# Side-chain swaps in a minibinder for the protease Prp

The target was the ribosomal processing cysteine protease Prp from Thermoactinomycetaceae. Its site was a largely helical surface, where small and aliphatic residues lay among polar and charged ones.

Target sequence: MIQVTITRDSQGRLERVVMDGHADFGEYGRDIVCAAVSGVAIGLANATEKLLGVRIHGDADEVSGGHLECQLPKGLAPDVEERVRLLMEAMATSLQSIADEYRSFVKVTENTL

Starting binder, 84 residues: SNSENLGGYTEEEIIRLLRPLITELAKAYVAAEGEISEEAFREALDDYVDTFARKLGLSEEAKRELADKILRIFRRLVRELRAQ

Folding the sequences together gives this model.
Amino acid sequence: MIQVTITRDSQGRLERVVMDGHADFGEYGRDIVCAAVSGVAIGLANATEKLLGVRIHGDADEVSGGHLECQLPKGLAPDVEERVRLLMEAMATSLQSIADEYRSFVKVTENTL
Amino acid sequence: SNSENLGGYTEEEIIRLLRPLITELAKAYVAAEGEISEEAFREALDDYVDTFARKLGLSEEAKRELADKILRIFRRLVRELRAQ
């Protein structure tokens, strides 16, 4: 089971996305769902750095392929922050869509700061 | 065969799974109103496909074909969003 934790501020805006684990072995569709979830999270974190010059993920998040944390950095200019939040919302919405269809492989939990 | 090239899955199964992200990136591109180039979004899509293909063990040929298809879907969605 891949666990996705989405954290929002008091205004409902994205602050953090944490992903842990991978799908249980031996189930049909496990590898493609794991690949899709990894692609969304890692791909968008890398893309945020390339597109906006903003790093939202840690350097060692890919060691096992089992943990990734993306965090909205402090001190961004307001227009840059808005764009980073837009891409983080794209990540969160995409992850939720996968979880809604593949409930046995992905669980999304939402927290408010 | 196409199934073997795509890690044992059909192209339709893969595209169905990837469509939510492509849709959200198309929305982000339209919302940016030219402040972020299409080329930058293509690079983001390429990185996404690279990560997905690596995890699934796709060949370089299958990865390239998937990336081309995803870019065409992205561009179509951008056109549809702008027509609204």
């Amino acid at each position: 089971m891949i666990q996705v934790t989405i954290t929002r501020d008091s205004q409902g805006r994205l602050e953090r996305v944490v992903m842990d684990g991978h799908a249980d072995f031996g189930e049909y569709g496990r590898d493609i769902v794991c690949a899709a979830v990894s692609g969304v999270a890692i791909g968008l974190a890398n893309a945020t750095e390339k597109l906006l010059g903003v790093r939202i993920h840690g350097d060692a998040d890919e060691v096992s392929g089992g943990h990734l944390e993306c965090q909205l950095p402090k001190g961004l200019a307001p227009d840059v922050e808005e764009r980073v939040r837009l891409l983080m919302e794209a990540m969160a919405t995409s992850l939720q869509s996968i979880a809604d269809e593949y409930r046995s492989f992905v669980k999304v939990t939402e927290n408010t700061l | 065969s196409n199934s073997e090239n795509l890690g044992g899955y059909t192209e339709e199964e893969i595209i169905r799974l990837l469509r939510p992200l492509i849709t959200e990136l198309a929305k982000a591109y339209v919302a940016a109103e030219g402040e972020i180039s299409e080329e930058a979004f293509r690079e983001a899509l390429d990185d996404y496909v690279d990560t997905f293909a690596r995890k699934l063990g796709l060949s370089e040929e299958a990865k390239r074909e998937l990336a081309d298809k995803i870019l065409r879907i992205f561009r179509r969605l951008v056109r549809e969003l702008r027509a609204q």

The binder met the site with an N-terminal loop, two helices and the loop between them. Each step was made on the best design so far, called the parent, and compared with it. All structures and binding outcomes here were computed rather than measured.

## The N-terminal loop and the helices beside it

Step 1. With p.Tyr9Trp/p.Leu25Arg introduced, predicted affinity fell sharply. Binder Tyr9 had rested on target Tyr28, Gly29, Asp31 and Ile32 and hydrogen-bonded to Asp31, while binder Leu25 had grazed target Leu44. The variant could not be placed reliably, and either the larger ring or the new charge may have been responsible.

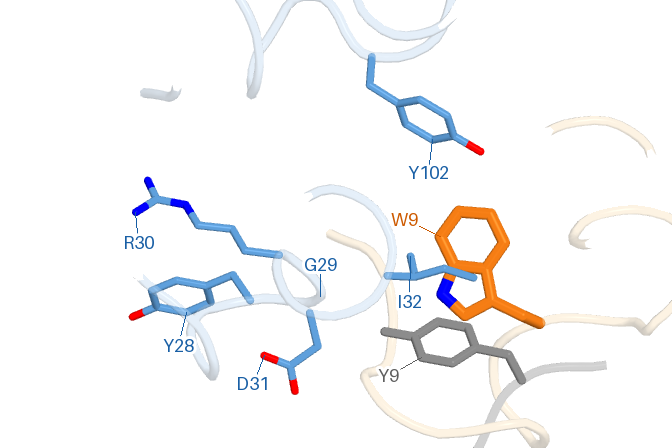
Close-up of p.Tyr9Trp near target Tyr28, Asp31 and Ile32, with the old side chain gray, the new one orange and target residues blue. Throughout, dashed lines are the polar contacts of just the one model drawn; a bond that most other predictions lack is treated as absent in the text.

Step 2. The modelled interaction of the p.Thr51Ile variant kept about the strength of the parent. In helix 2, Ile51 retained the threonine's contacts with target Gly39 and Ile42 and added Ser38. The hydroxyl seemed dispensable, but extra hydrocarbon brought no advantage, so Thr51 stayed.

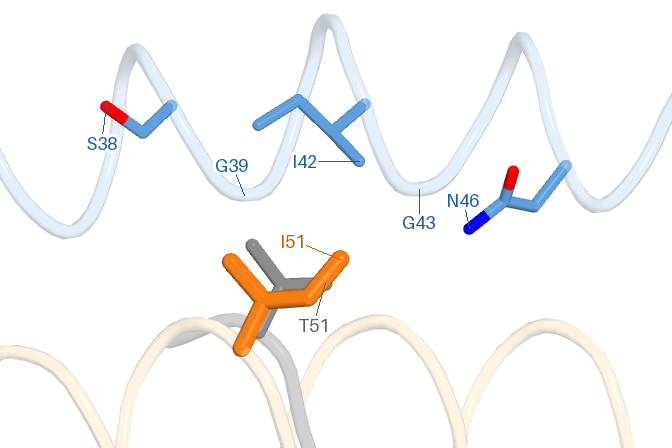
Close-up of p.Thr51Ile with target Ser38, Gly39 and Ile42.

Step 3. The swap p.Tyr9Gln yielded a binder predicted to grip less firmly than the parent. Glutamine made no stable contact, and target Ile32 lost binder Leu56 while gaining binder Glu13. A flexible amide apparently could not replace a ring that offered both a broad surface and a hydrogen bond.

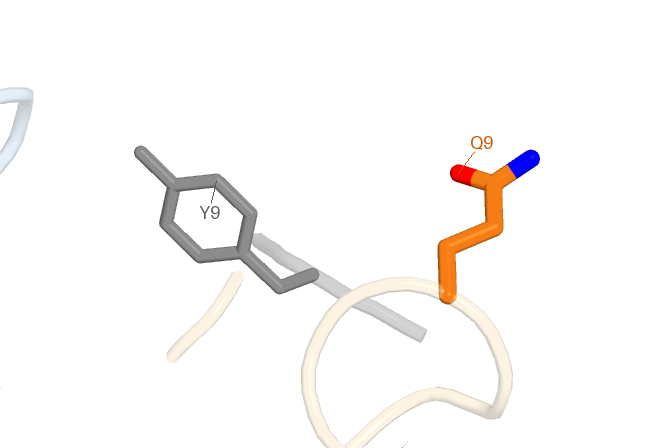
Close-up of p.Tyr9Gln with the old binder laid onto the new pose and no target residue near enough to draw.

Step 4. Calculations indicated that p.Phe52Tyr disfavored complex formation. In helix 2, Phe52 had covered target Ile32, Ala35 and Ala36, whereas tyrosine reached only Ala35. The added hydroxyl probably fitted poorly against this nonpolar patch.

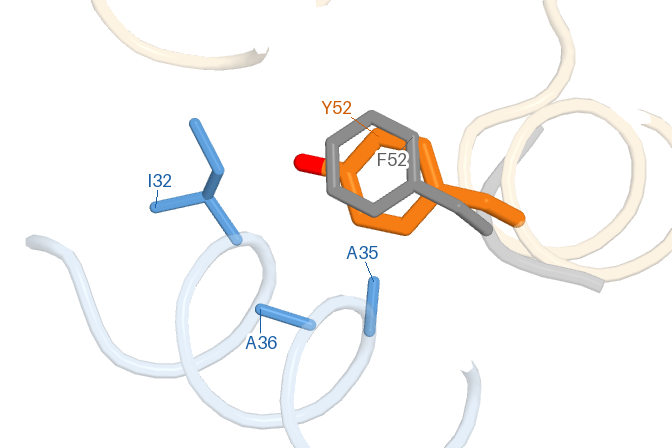
Close-up of p.Phe52Tyr with target Ile32, Ala35 and Ala36.

## Helix 1 and the start of helix 2

Step 5. For the binder carrying p.Ile14Phe/p.Leu21Arg, predicted association was strongly disfavored relative to the parent. In helix 1, Ile14 had brushed target Ile32, and Leu21 had lain against target Val40, Leu44 and Ser94. No dependable pose emerged. Burying a charge there would plausibly be costly, but this pair did not separate that effect from the added ring.

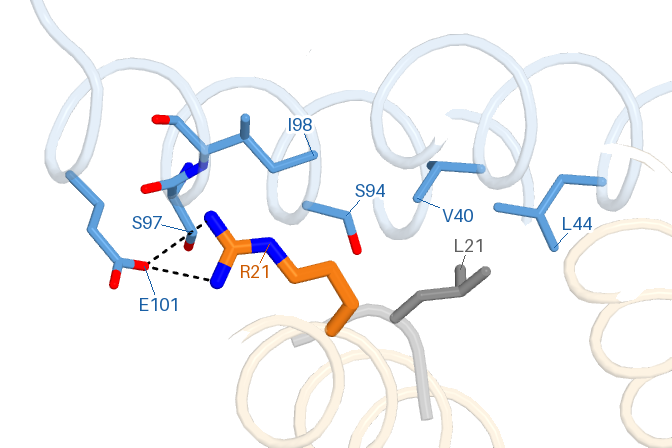
Close-up of p.Leu21Arg with target Val40, Leu44 and Ser94.

Step 6. With p.Glu24Asp/p.Ala40Arg introduced, computed affinity fell. The shorter Asp24 kept target Ala90 and hydrogen-bonded to Ser94 but gave up Thr93. Binder Arg40 stayed on target Leu51 and bonded to the backbone of target Lys50. Elsewhere, helix 2 gained packing while helix 1 lost its hold on target Leu86. The new hydrogen bonds apparently did not make up for what was lost.

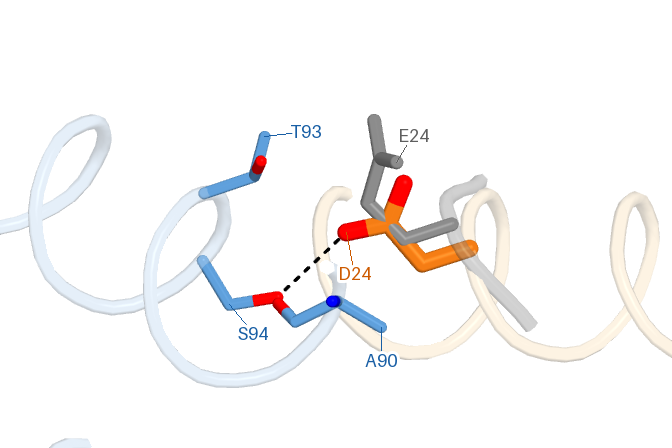
Close-up of p.Glu24Asp with target Ala90, Thr93 and Ser94.

Step 7. The modelled interaction of the p.Arg16Ala/p.Ala44Glu variant lost strength against the parent. The first swap removed helix 1's salt bridge to target Glu101. The second put a carboxylate where binder Ala44 had lightly touched the nonpolar target Ala47 and Leu51. Either could have hurt, and the pose was too uncertain to say which.

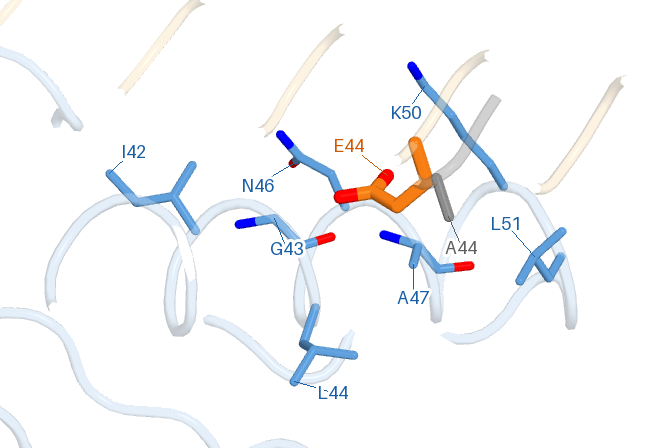
Close-up of p.Ala44Glu with target Ala47, Lys50 and Leu51.

Step 8. The pair p.Glu4Ile/p.Ala28Ile yielded a binder predicted to grip more firmly, and it became the parent. Binder residue 4, in the N-terminal loop, made no lasting contact before or after. In helix 1, Ile28 reached target Leu87 as well as the Leu86 that alanine had touched, and binder Glu13 gained a hydrogen bond to target Tyr28. Fuller coverage of the leucines was the likelier cause, although neither swap was tried alone.

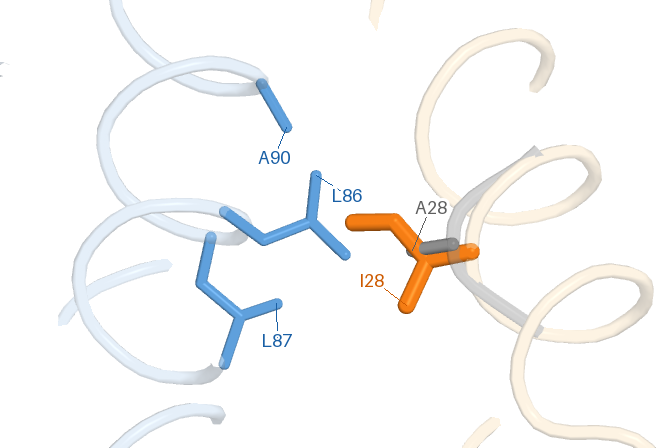
Close-up of p.Ala28Ile with target Leu86, Leu87 and Ala90.

## Around target Ile32 and Ala35

Step 9. Calculations indicated that p.Lys55Met was roughly neutral toward complex formation, so Lys55 stayed. In helix 2, methionine kept the lysine's contacts with target Ala35 and Ser38 and added target Phe25, suggesting that the charge mattered little. Target Tyr28 exchanged its hydrogen bond with binder Glu13 for one with the backbone of binder Gly8.

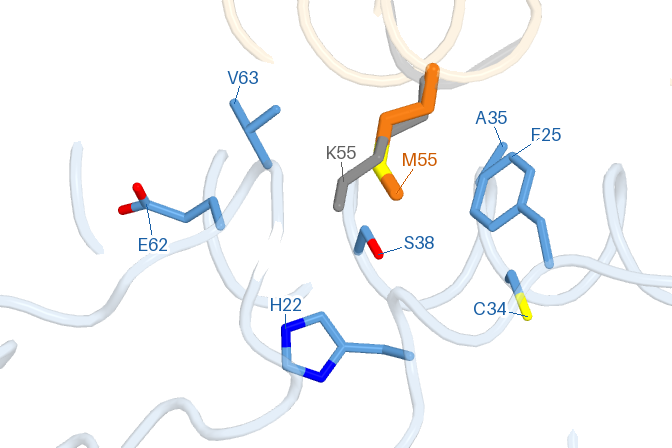
Close-up of p.Lys55Met with target Phe25, Ala35 and Ser38.

Step 10. For the binder carrying p.Ile14Phe, predicted association was much less favorable than for the parent. Phenylalanine pressed on target Ile32, which isoleucine had only skimmed. Binder Glu13 lost its bond to target Tyr28, but that had been harmless in step 9, so the contacts did not explain the drop. The result suggested that Phe14 alone could have accounted for step 5.

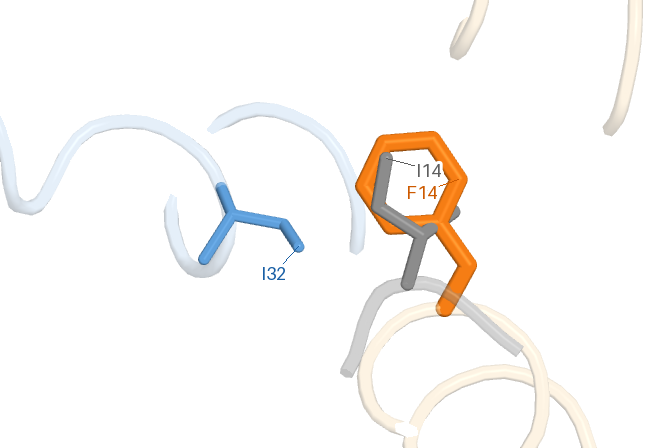
Close-up of p.Ile14Phe with target Ile32.

Step 11. With p.Leu25Ala/p.Leu56Phe introduced, computed affinity fell steeply. Binder Ala25 lost the leucine's light contact with target Leu44 and Leu87. In helix 2, Phe56 kept target Ile32 but traded Asp31 for Ala35. Binder Leu17 also left target Ile98, hinting that one or both size changes had unsettled helix 1.

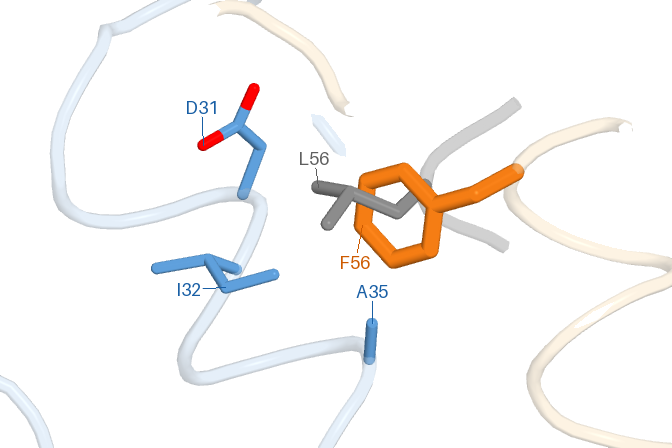
Close-up of p.Leu56Phe with target Asp31, Ile32 and Ala35.

Step 12. The modelled interaction of the p.Phe52Met variant was weaker than the parent's. Methionine held target Ala35 and Ala36 but missed Ile32, and the salt bridge to target Lys50 passed from binder Asp47 to Glu43. Tyrosine had also missed Ile32, so spanning the whole patch appeared to be the phenylalanine's advantage.

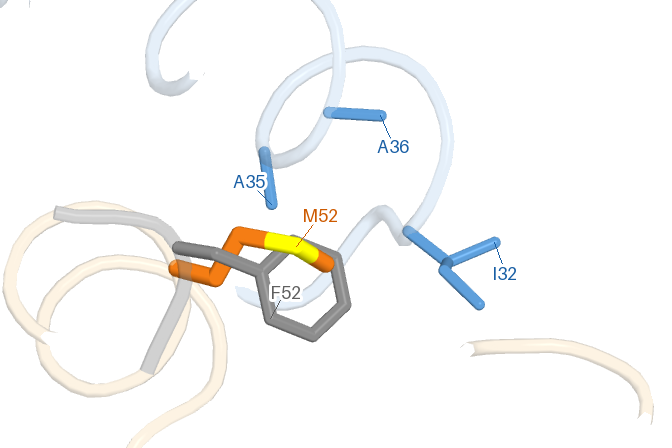
Close-up of p.Phe52Met with target Ile32, Ala35 and Ala36.

Step 13. The pair p.Tyr9Leu/p.Phe52Met yielded a binder predicted to grip far less firmly than the parent. Leu9 kept none of the tyrosine's packing or its hydrogen bonds to target Asp31 and the Gly29 backbone. Binder Met52 and Leu17 both lost target Ile32, and binder Glu13 came near the like-charged target Glu101. The drop exceeded that for Met52 alone, implying a further cost from removing Tyr9.

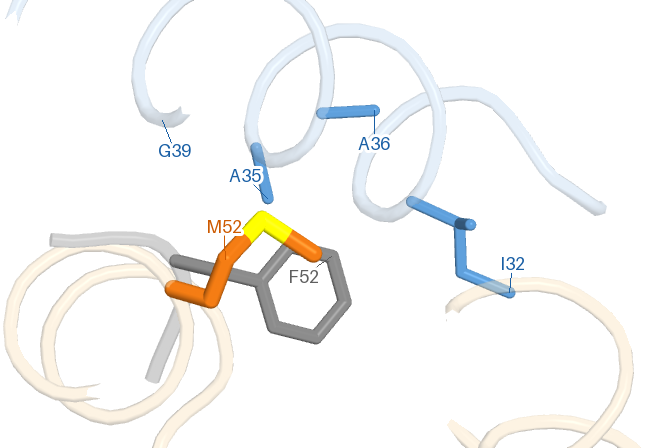
Close-up of p.Phe52Met with target Ile32, Ala35, Ala36 and Gly39.

## Facing target Ser94 to Tyr102

Step 14. Calculations indicated that p.Pro20Thr made little difference to complex formation. In helix 1, threonine kept the proline's contacts with target Ser94 and Ser97, added Thr93 and hydrogen-bonded to Ser97. On this polar surface, the new bond may merely have replaced one with water.

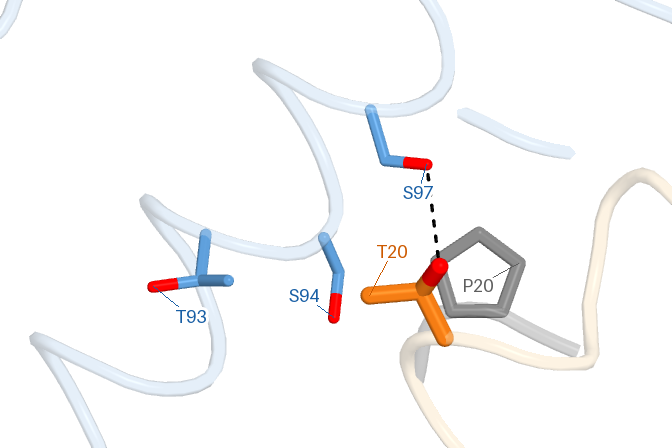
Close-up of p.Pro20Thr with target Thr93, Ser94 and Ser97.

Step 15. For the binder carrying p.Pro20Val, predicted association was on par with the parent. Valine lay against the same target serines as proline. The position seemed to accept compact side chains with or without a hydroxyl, and Pro20 was retained.

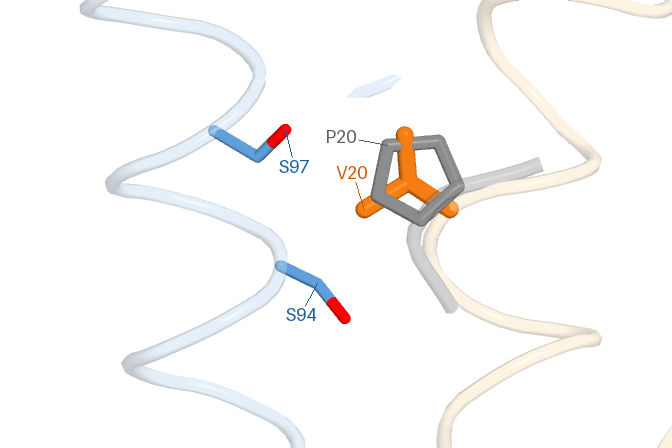
Close-up of p.Pro20Val with target Ser94 and Ser97.

Step 16. With p.Leu17Gln/p.Leu56Met introduced, computed affinity fell markedly. Binder Leu17 had sat among target Ile32, Ala36, Ile98 and Tyr102. Glutamine kept only Tyr102 of these, hydrogen-bonding to it and to target Glu101. Binder Met56 shifted from target Asp31 to Ala35, as Phe56 had. Vacating the hydrophobic pocket was a plausible cause, but the two swaps were not separated.

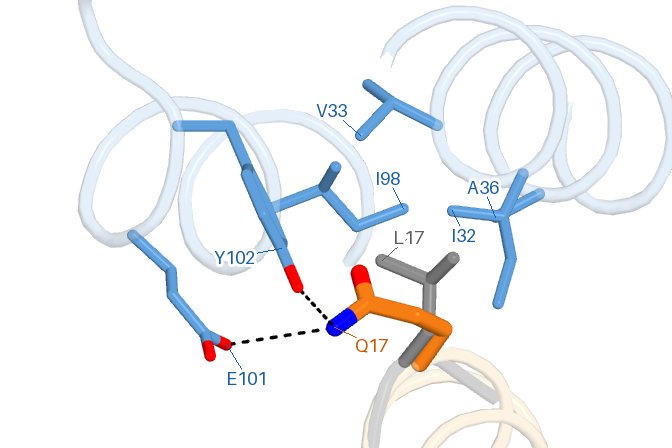
Close-up of p.Leu17Gln with target Ile32, Ala36, Ile98, Glu101 and Tyr102.

## Along target Gly39 to Ala47

Step 17. The modelled interaction of the p.Tyr48Gly variant gained strength, and this design became the parent. In helix 2, Tyr48 had rested on target Gly39 and Val40, whereas glycine only skimmed Gly39 and Gly43. Binder Leu18 now reached target Ala36, and binder Leu25 settled onto target Leu44. Glycine usually destabilizes helices, but removing the ring may have let the binder sit closer to this flat, glycine-rich surface.

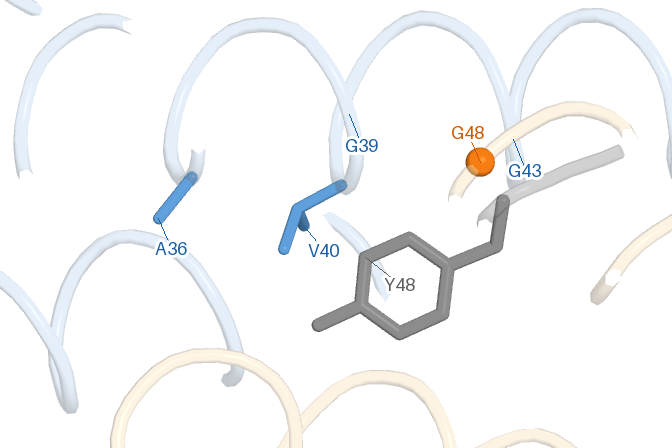
Close-up of p.Tyr48Gly with target Gly39, Val40 and Gly43.

Step 18. The pair p.Tyr9Ile/p.Ala44Asn yielded a binder predicted to grip far less firmly than the parent. Isoleucine lacked the ring and hydroxyl of binder Tyr9, and asparagine put a polar group where binder Ala44 had met target Ala47. No trustworthy pose was obtained. The loss agreed with earlier swaps at both positions but could not be assigned to either.

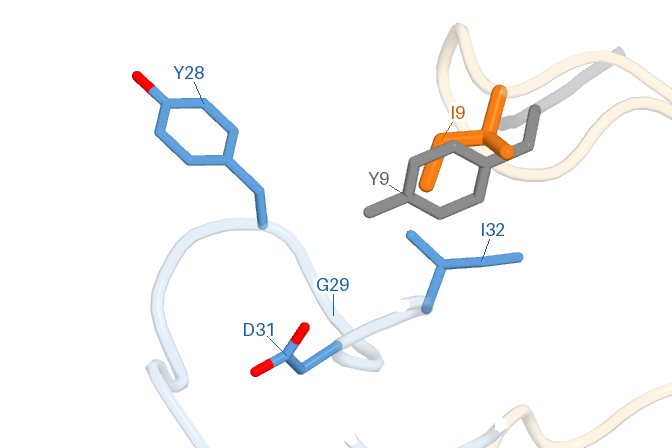
Close-up of p.Tyr9Ile with target Tyr28, Gly29, Asp31 and Ile32.

Step 19. Calculations indicated that p.Leu21Met/p.Ala32Leu favored complex formation, and both swaps were kept. Binder Met21 touched target Val40 and Leu44, as leucine had. Farther along helix 1, Leu32 reached target Arg83, where alanine had made no stable contact. The gain could have reflected this added packing, a better fit of the flexible methionine, or both.

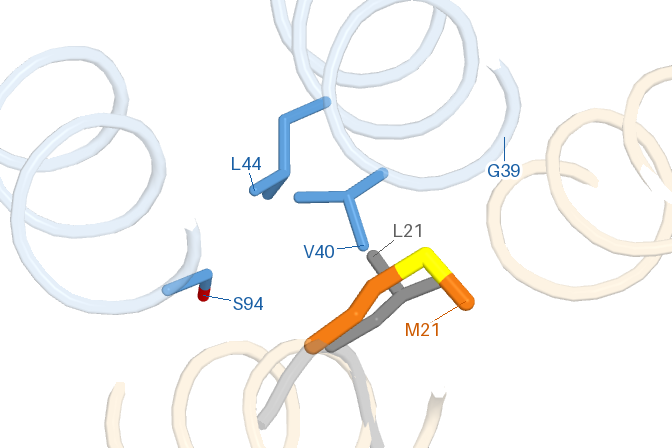
Close-up of p.Leu21Met with target Val40, Leu44 and Ser94.

## The whole complex

The best design carried p.Glu4Ile/p.Leu21Met/p.Ala28Ile/p.Ala32Leu/p.Tyr48Gly. It was predicted to bind far better than the starting design, and its interface was modelled with confidence.

Final sequence: SNSINLGGYTEEEIIRLLRPMITELAKIYVALEGEISEEAFREALDDGVDTFARKLGLSEEAKRELADKILRIFRRLVRELRAQ

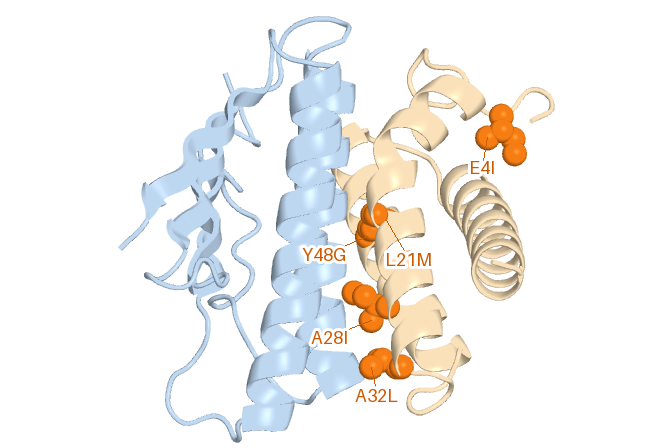
The final complex, with the target pale blue, the binder pale orange and side chains that differ from the start shown as orange spheres.

## What the target wants from a binder

The predictions favored close packing around target Ile32, supplied by binder Tyr9, Leu17, Phe52 and Leu56. Position 9 appeared to need tyrosine's ring and hydrogen bonding, and position 52 preferred phenylalanine to tyrosine or methionine. Leucine remained the choice at 17 and 56, although these changed only in paired swaps.

Along helix 1, the favored designs placed hydrophobic side chains at binder positions 21, 25, 28 and 32, facing target Val40, Leu44, Leu86, Leu87 and Arg83. On helix 2 they had small residues, Gly48 and Ala44, opposite target Gly39, Gly43 and Ala47. They also retained salt bridges from binder Arg16, Glu35 and Asp47 to target Glu101, Arg83 and Lys50, respectively, though none was tested alone. Binder positions 20, 51 and 55 tolerated the substitutions tried.

The predictions argued against replacing binder Tyr9 or Phe52 and against an aromatic ring at binder position 14 or 48. Less certainly, they disfavored polar or charged side chains facing the nonpolar patches, even where these formed new hydrogen bonds.